The target is an acyl-CoA thioesterase from Bacteroidota.

Target sequence: MKHISSVEVRFSDIDAMGHVNNAVFLNYFEEARIEFFKATIGEKWDWRSQGIVLARNEIDYMLPILLTDEVKIETRVEKIGGKSMTLSYSVYNGLEGEQMKRFAHGRSIIVAFDYAKGQPKEIPESWRAAFNRK

Starting binder sequence: MRDYKKNPLGFYVVYLEARKYDPETGYYYAPRAYEFIAPTPETAEAKLNALIEDIKKDPEVTAIFIDTLMSGEFTEVIQVR

Here is the predicted structure of the unmutated complex.
């Protein structure tokens, strides 16, 4: 299961070197992750009782992103554990072949979390069905 | 033990970059970054120390830049080689 989202690079994302700041990529992943969940679980997703918490991010930086770049993120599920999921992200310019620029690759470990009760929970069977659907 | 800062959910957050020194420019650059949370400062410290040791196994890494205070500025730099 995969999802493609667009990133709007903002002036405030740019550091003194003229590139998107490294830590800002993690914000891009968060937005992509939320869009992926809404597209996959549905707009009636009850994030309060069936939410997620980010346990870990890892990023490999390949090319800098400039203010003028058009940026897309492909989000995929790599693994579904008992209470956790591993997501991967490919950050790219939306082109194919020799014109493709890959800006970064990342991974997140997320934990299913009940915000109303303040505790981790098992991955719902409905999530397993939704993320495994072709 | 380092000082750590909680996020609004009460988790301690650590951000770090594995950096290389570029002798041609005289600057460090970061091919890789990590972020993780922990429920206590003790757990954050243990996870951070374990990750530092794993990063040191990469012969390309020359320094590790760490932010334990969610400040956007690094609180510690470890020279690896």
């Amino acid at each position: 299961m995969k999802h493609i989202s667009s990133v709007e690079v903002r002036f405030s994302d740019i550091d003194a070197m003229g590139h998107v700041n490294n830590a800002v990529f993690l914000n891009y992943f968060e937005e992509a992750r939320i869009e992926f969940f809404k597209a996959t679980i549905g707009e009636k997703w009850d994030w309060r009782s069936q939410g997620i918490v980010l346990a870990r991010n890892e990023i490999d930086y390949m090319l800098p992103i400039l203010l003028t770049d058009e940026v897309k993120i492909e989000t995929r599920v790599e693994k579904i554990g008992g209470k956790s999921m591993t997501l991967s992200y490919s950050v790219y310019n939306g082109l194919e072949g020799e014109q493709m620029k890959r800006f970064a690759h990342g991974r997140s470990i997320i934990v299913a979390f009940d915000y109303a009760k303040g505790q981790p929970k098992e991955i719902p069977e409905s999530w397993r069905a939704a993320f495994n659907r072709k | 033990m380092r000082d750590y800062k909680k996020n609004p959910l009460g988790f301690y957050v650590v951000y770090l970059e594995a950096r290389k020194y570029d002798p041609e420019t005289g600057y460090y650059y970061a091919p890789r970054a990590y972020e993780f949370i922990a429920p206590t400062p003790e757990t954050a410290e243990a996870k951070l120390n374990a990750l530092i040791e794993d990063i040191k196994k990469d012969p390309e890494v020359t320094a590790i830049f760490i932010d334990t205070l969610m400040s956007g500025e690094f609180t510690e730099v470890i020279q690896v080689r």

All structures and binding changes here are computed predictions, not measurements.

## Trial 1

Q: Rate the binder substitutions F11Y, Y15V and A33H, taken together, as positive, negative or null for predicted affinity.

A: Strongly negative, most likely. In the starting design, our first reference, F11 rests on target V53 and F113, Y15 on A23 and L26, and A33 on Y61. The variant has no reliable predicted pose, and no single substitution can be blamed.

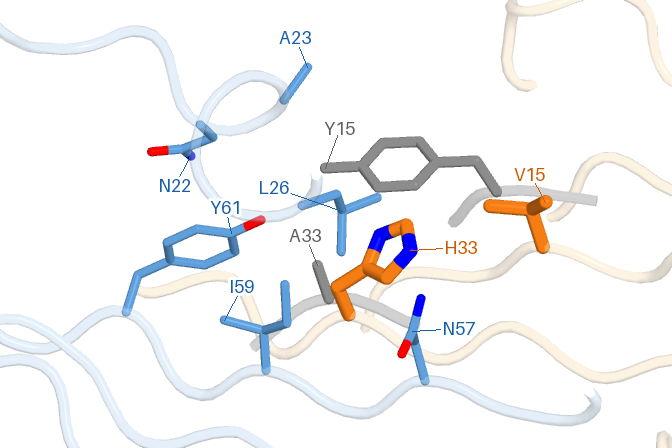
A33H and Y15V near target A23, L26, I59 and Y61, with old side chains gray, new ones orange and target residues blue. These views use one predicted model apiece and draw its polar contacts as dashes; the text follows the consensus of the predictions, so the two can differ.

## Trial 2

Q: Would ordering P31D, A33W and E35T together give me a better binder?

A: No, a far worse one is predicted. The original residues form backbone hydrogen bonds with target Y61, I59 and N57, respectively, pairing strand with strand. The variant finds no convincing placement, perhaps because this pairing is disturbed.

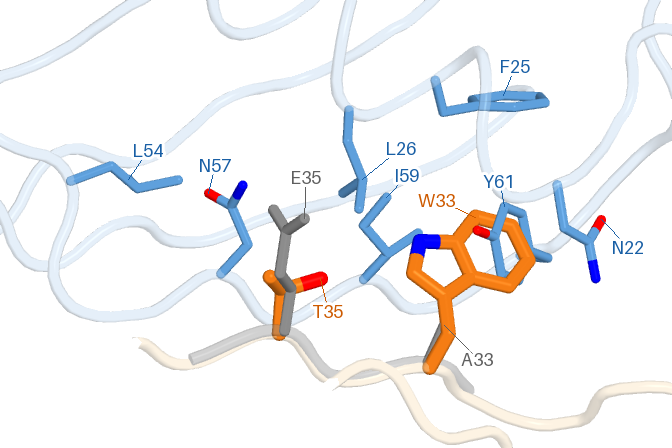
A33W and E35T laid onto the reference pose, near target L26, N57, I59 and Y61.

## Trial 3

Q: In the computational model, does R32K tighten or loosen the complex?

A: Neither; the modelled complex is about as tight. Binder R32 forms salt bridges with target E58 and D60. Lysine keeps only the one to D60, suggesting that the E58 bridge adds little.

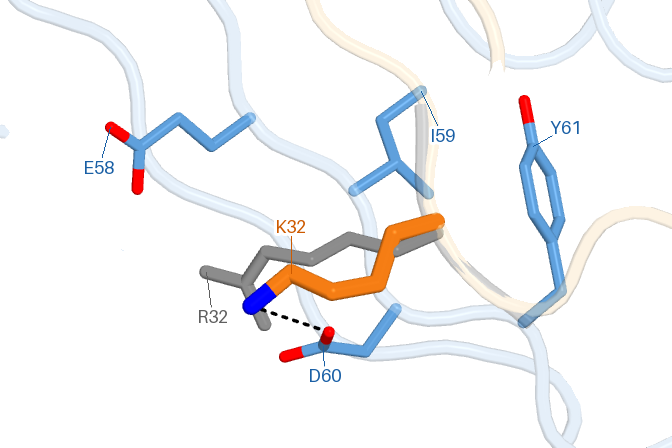
R32K beside target E58 and D60.

## Trial 4

Q: Could you tell me how predicted binding shifts, if at all, with Y27R?

A: It shifts upward. Binder Y27 has no consistent target contact, whereas arginine lies against M17 in a target loop. Its long, flexible chain may supply the reach for this extra packing. Y27R joins the reference.

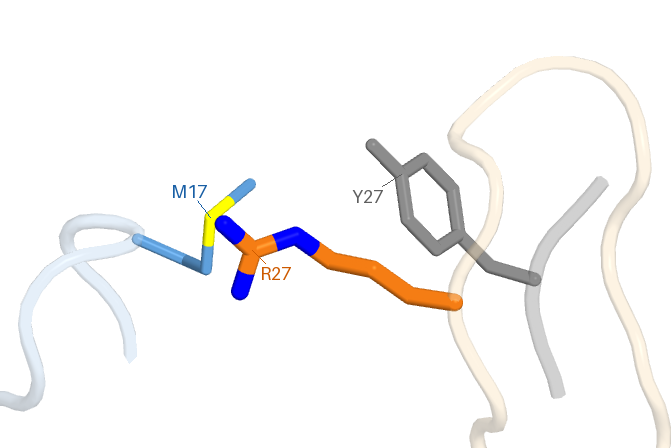
Y27R near target M17.

## Trial 5

Q: Is Y34F positive, negative or null for predicted affinity?

A: Null, most likely. Either ring at binder position 34 leans on target E58, so the hydroxyl appears dispensable. The reference keeps tyrosine.

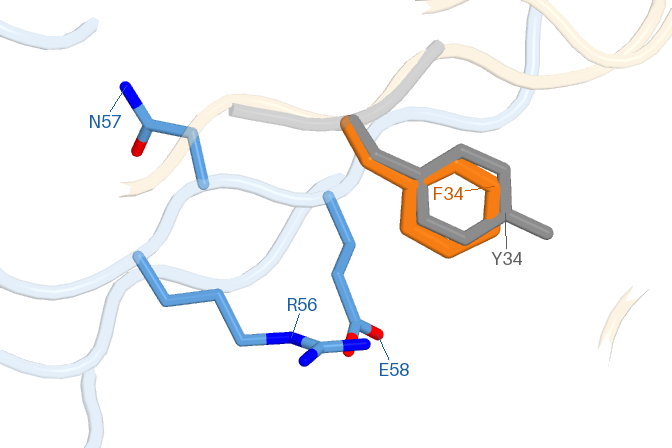
Y34F beside target R56, N57 and E58.

## Trial 6

Q: Would ordering R32A improve on the binder I have now?

A: No, an equivalent binder is expected. Alanine gives up both salt bridges and only grazes target I59, D60 and Y61. Those bridges apparently contribute little, perhaps because water competes for the charges.

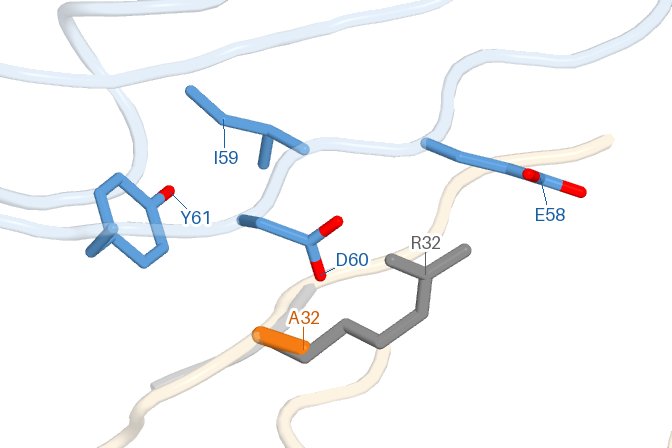
R32A near target E58, I59, D60 and Y61.

## Trial 7

Q: Does E35V tighten or loosen the modelled complex?

A: It loosens the modelled complex greatly, leaving no dependable pose. Binder E35 lies against target L26 and hydrogen-bonds to N57, beyond their backbone pairing. Short, branched valine has no polar tip and probably cannot take over that role.

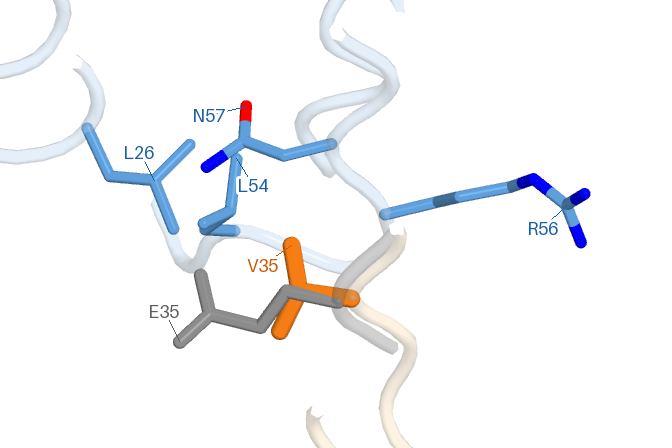
E35V laid onto the reference pose, near target L26, L54 and N57.

## Trial 8

Q: How does predicted binding shift with A30E, F36L and I37M together?

A: It shifts sharply downward. In the reference, binder A30 makes a backbone hydrogen bond to target N22, F36 rests on R56, and I37 both pairs with and packs against A55. With no trustworthy pose for the variant, the cause stays open.

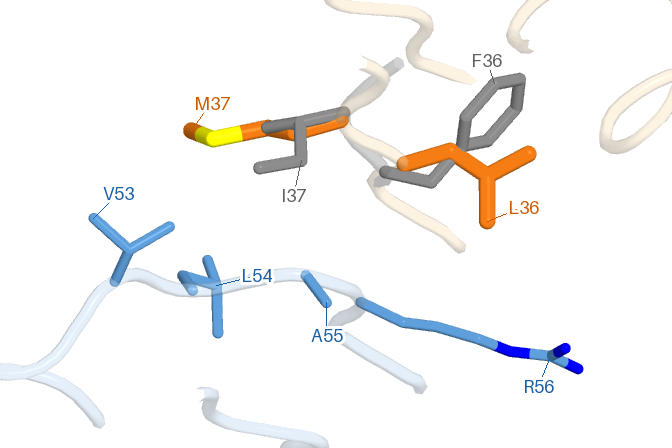
I37M and F36L near target V53, L54, A55 and R56.

## Trial 9

Q: Rate E35H as positive, negative or null for predicted affinity.

A: Strongly negative, most likely, and the binder cannot be placed with confidence. Histidine can form hydrogen bonds, but its stiff ring may be unable to meet target N57 and fit against L26 as glutamate does.

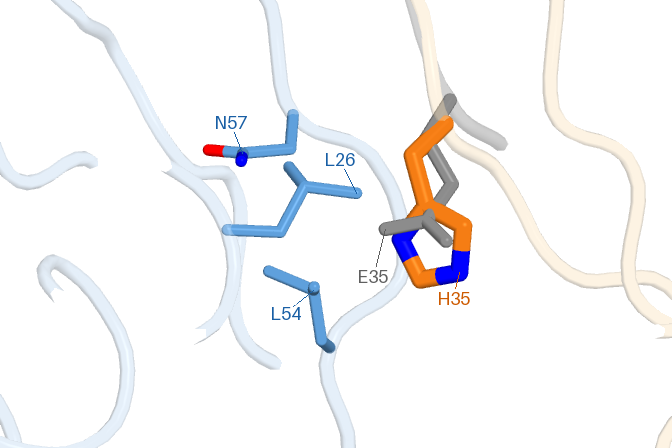
E35H near target L26, L54 and N57.

## Trial 10

Q: Would ordering E35Y give me a better binder?

A: No, a worse one is predicted. Tyrosine keeps the backbone pairing with target N57 and touches L26, L54, R56 and N57, while binder P31 gains packing on Y61. The additional hydrogen bond to N57 disappears, however, and broader contact seemingly cannot make up for it.

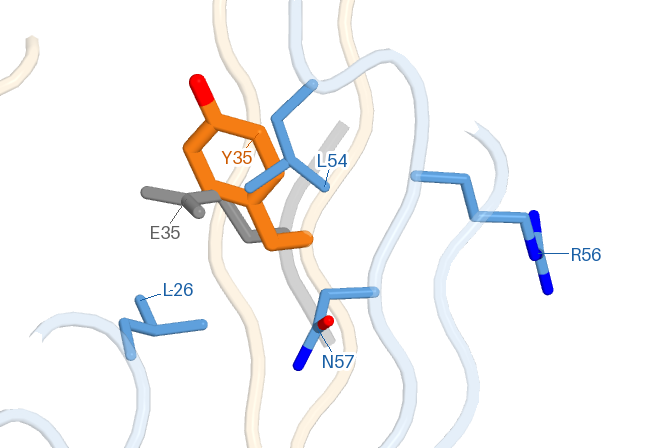
E35Y among target L26, L54, R56 and N57.

## Trial 11

Q: In the model, does A33V tighten or loosen the complex?

A: It loosens the modelled complex drastically, and no credible pose remains. Binder A33 pairs with the backbone of target I59 and nestles against Y61. Two added methyl groups seem too much for this space and may push the strands apart.

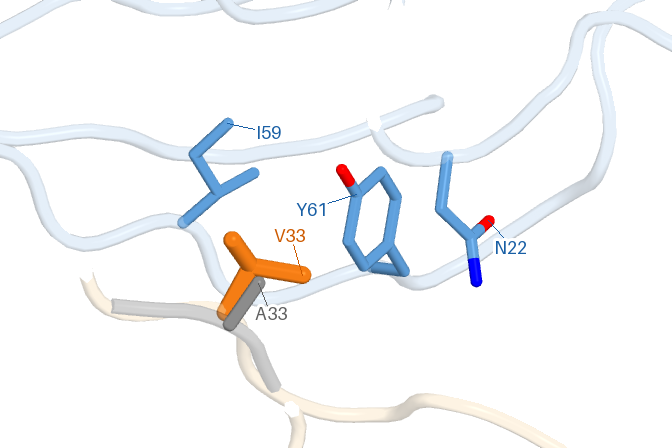
A33V near target N22, I59 and Y61.

## Trial 12

Q: Can you tell me how predicted binding shifts, if at all, with P31L?

A: It shifts strongly upward. Leucine keeps proline's backbone hydrogen bond with target Y61, and the contact changes lie elsewhere. Binder E17 now touches and hydrogen-bonds to target N22, binder A30 settles against Y61, and R32 loses both salt bridges. Removing proline's rigid ring may let the strand seat itself better. P31L joins the reference.

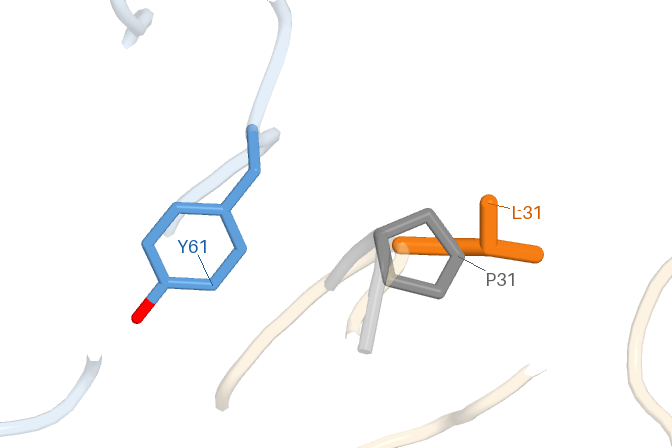
P31L beside target Y61.

## Trial 13

Q: Rate A33V, F36L and I37K together for predicted affinity: positive, negative or null?

A: Strongly negative, most likely. The original residues sit against target I59 and Y61, R56, and A55, respectively, but the variant has no reliable pose. A33V alone had this effect earlier and could be enough here, so we learn little about the other two.

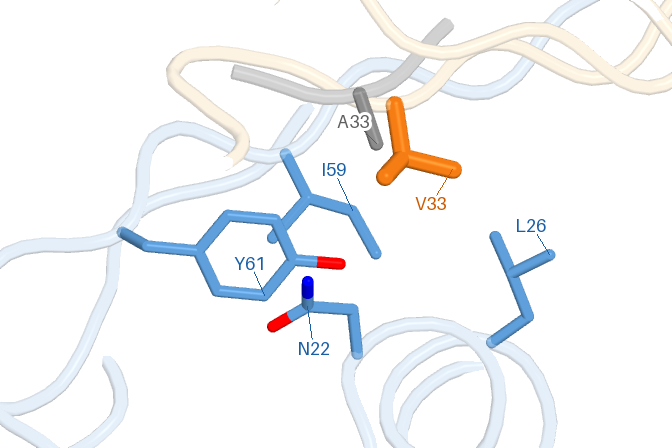
A33V near target N22, L26, I59 and Y61.

## Trial 14

Q: Would ordering P8E, Y34F and E35Q together give me a better binder?

A: Yes, a better binder is predicted. Binder position 8 makes no lasting target contact before or after, and F34 still leans on target E58. Q35 keeps glutamate's packing on L26 and its hydrogen bonds with N57. A neutral amide may suit that partly greasy spot, but the contacts do not explain the gain, and no substitution can take sole credit. All three join the reference.

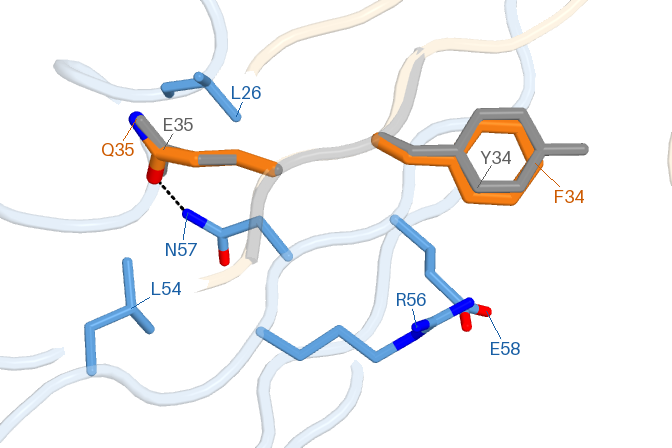
E35Q and Y34F near target L26, N57 and E58.

## Trial 15

Q: Do N7D, R32K and G72D together tighten or loosen the modelled complex?

A: Neither; predicted binding is essentially unchanged. Binder loop positions 7 and 72 have no steady hold on the target with either residue. K32 forms a salt bridge with target D60, which R32 merely touches, again without evident benefit.

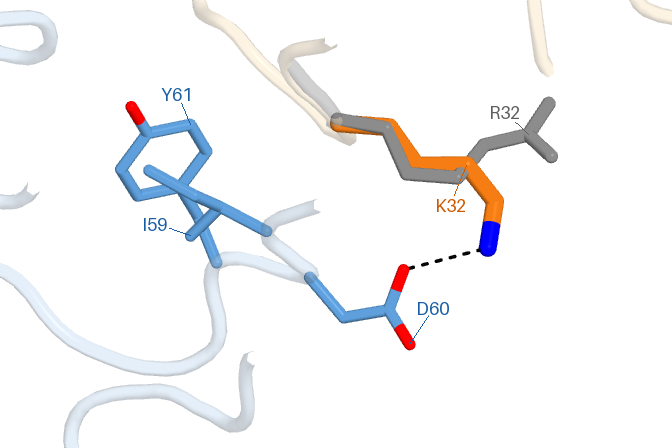
R32K beside target I59, D60 and Y61.

## Trial 16

Q: How does predicted binding shift, if at all, with F36Q?

A: It doesn't shift appreciably. Binder F36 packs against target R56, while glutamine hydrogen-bonds to it instead. Arginine offers both a greasy stem and a polar tip, so the trade may be even. The reference keeps F36.

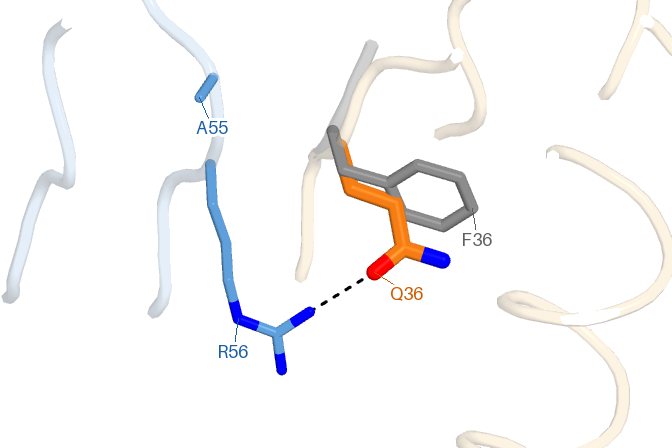
F36Q beside target A55 and R56.

## Trial 17

Q: Is R32E positive, negative or null for predicted affinity?

A: Strongly negative, most likely, with no convincing pose. Binder R32 lies against target D60, with E58 nearby. Since lysine and alanine are tolerated, the likely problem is repulsion from these acids rather than loss of the positive charge.

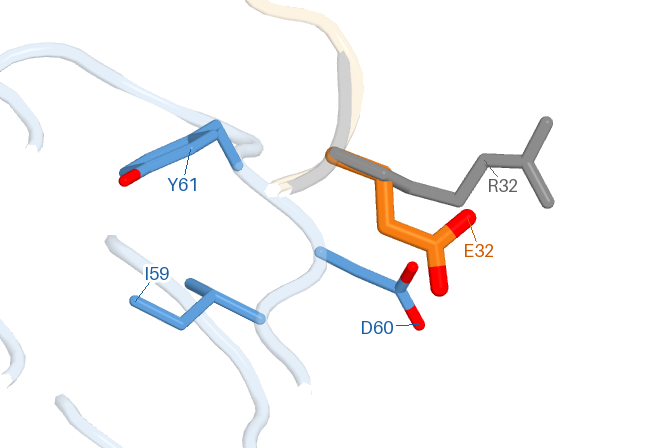
R32E laid onto the reference pose, near target I59, D60 and Y61.

## Trial 18

Q: Would ordering F36L give me a better binder than I have now?

A: No, an equivalent one is expected. Leucine rests on target R56 as phenylalanine does, and binder I37 picks up contact with L54. An aromatic ring appears unnecessary here. The reference stands.

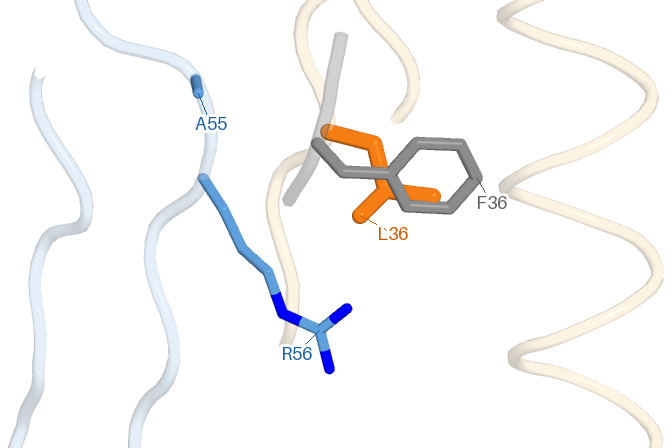
F36L beside target A55 and R56.

## What the predictions favor

The best design is the reference from trial 14, carrying P8E, Y27R, P31L, Y34F and E35Q. It has a confidently modelled interface and is predicted to bind far better than the start.

Final binder sequence: MRDYKKNELGFYVVYLEARKYDPETGRYYALRAFQFIAPTPETAEAKLNALIEDIKKDPEVTAIFIDTLMSGEFTEVIQVR

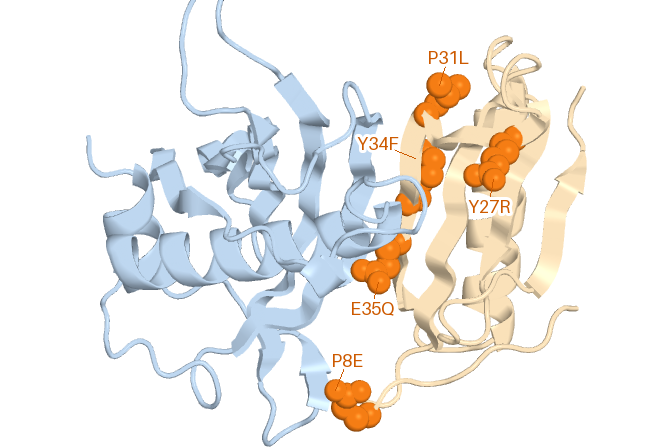
The whole final complex, with the target pale blue, the binder pale orange and side chains that differ from the start as orange spheres.

The predictions favor a binder strand whose positions 31, 33, 35 and 37 pair with the backbone of target Y61, I59, N57 and A55. They prefer leucine to proline at 31 and small alanine at 33, where even valine seems too bulky. At 35 they favor glutamine or glutamate, which can lie against target L26 and hydrogen-bond to N57; valine, histidine and tyrosine all fare worse. I37 packs against target A55, but is never varied alone.

The intervening binder positions are more forgiving. Position 34 accepts either tyrosine or phenylalanine, and 36 accepts phenylalanine, leucine or glutamine. Position 32 needs no salt bridge, but an acid facing target E58 and D60 is best avoided.

Around this strand, the predictions favor arginine at binder position 27, reaching target M17. The best design also sets L9 on target Y115, F11 on F113, Y15 on A23 and L26, E17 on N22, and A30 on Y61, though no trial isolates their contributions.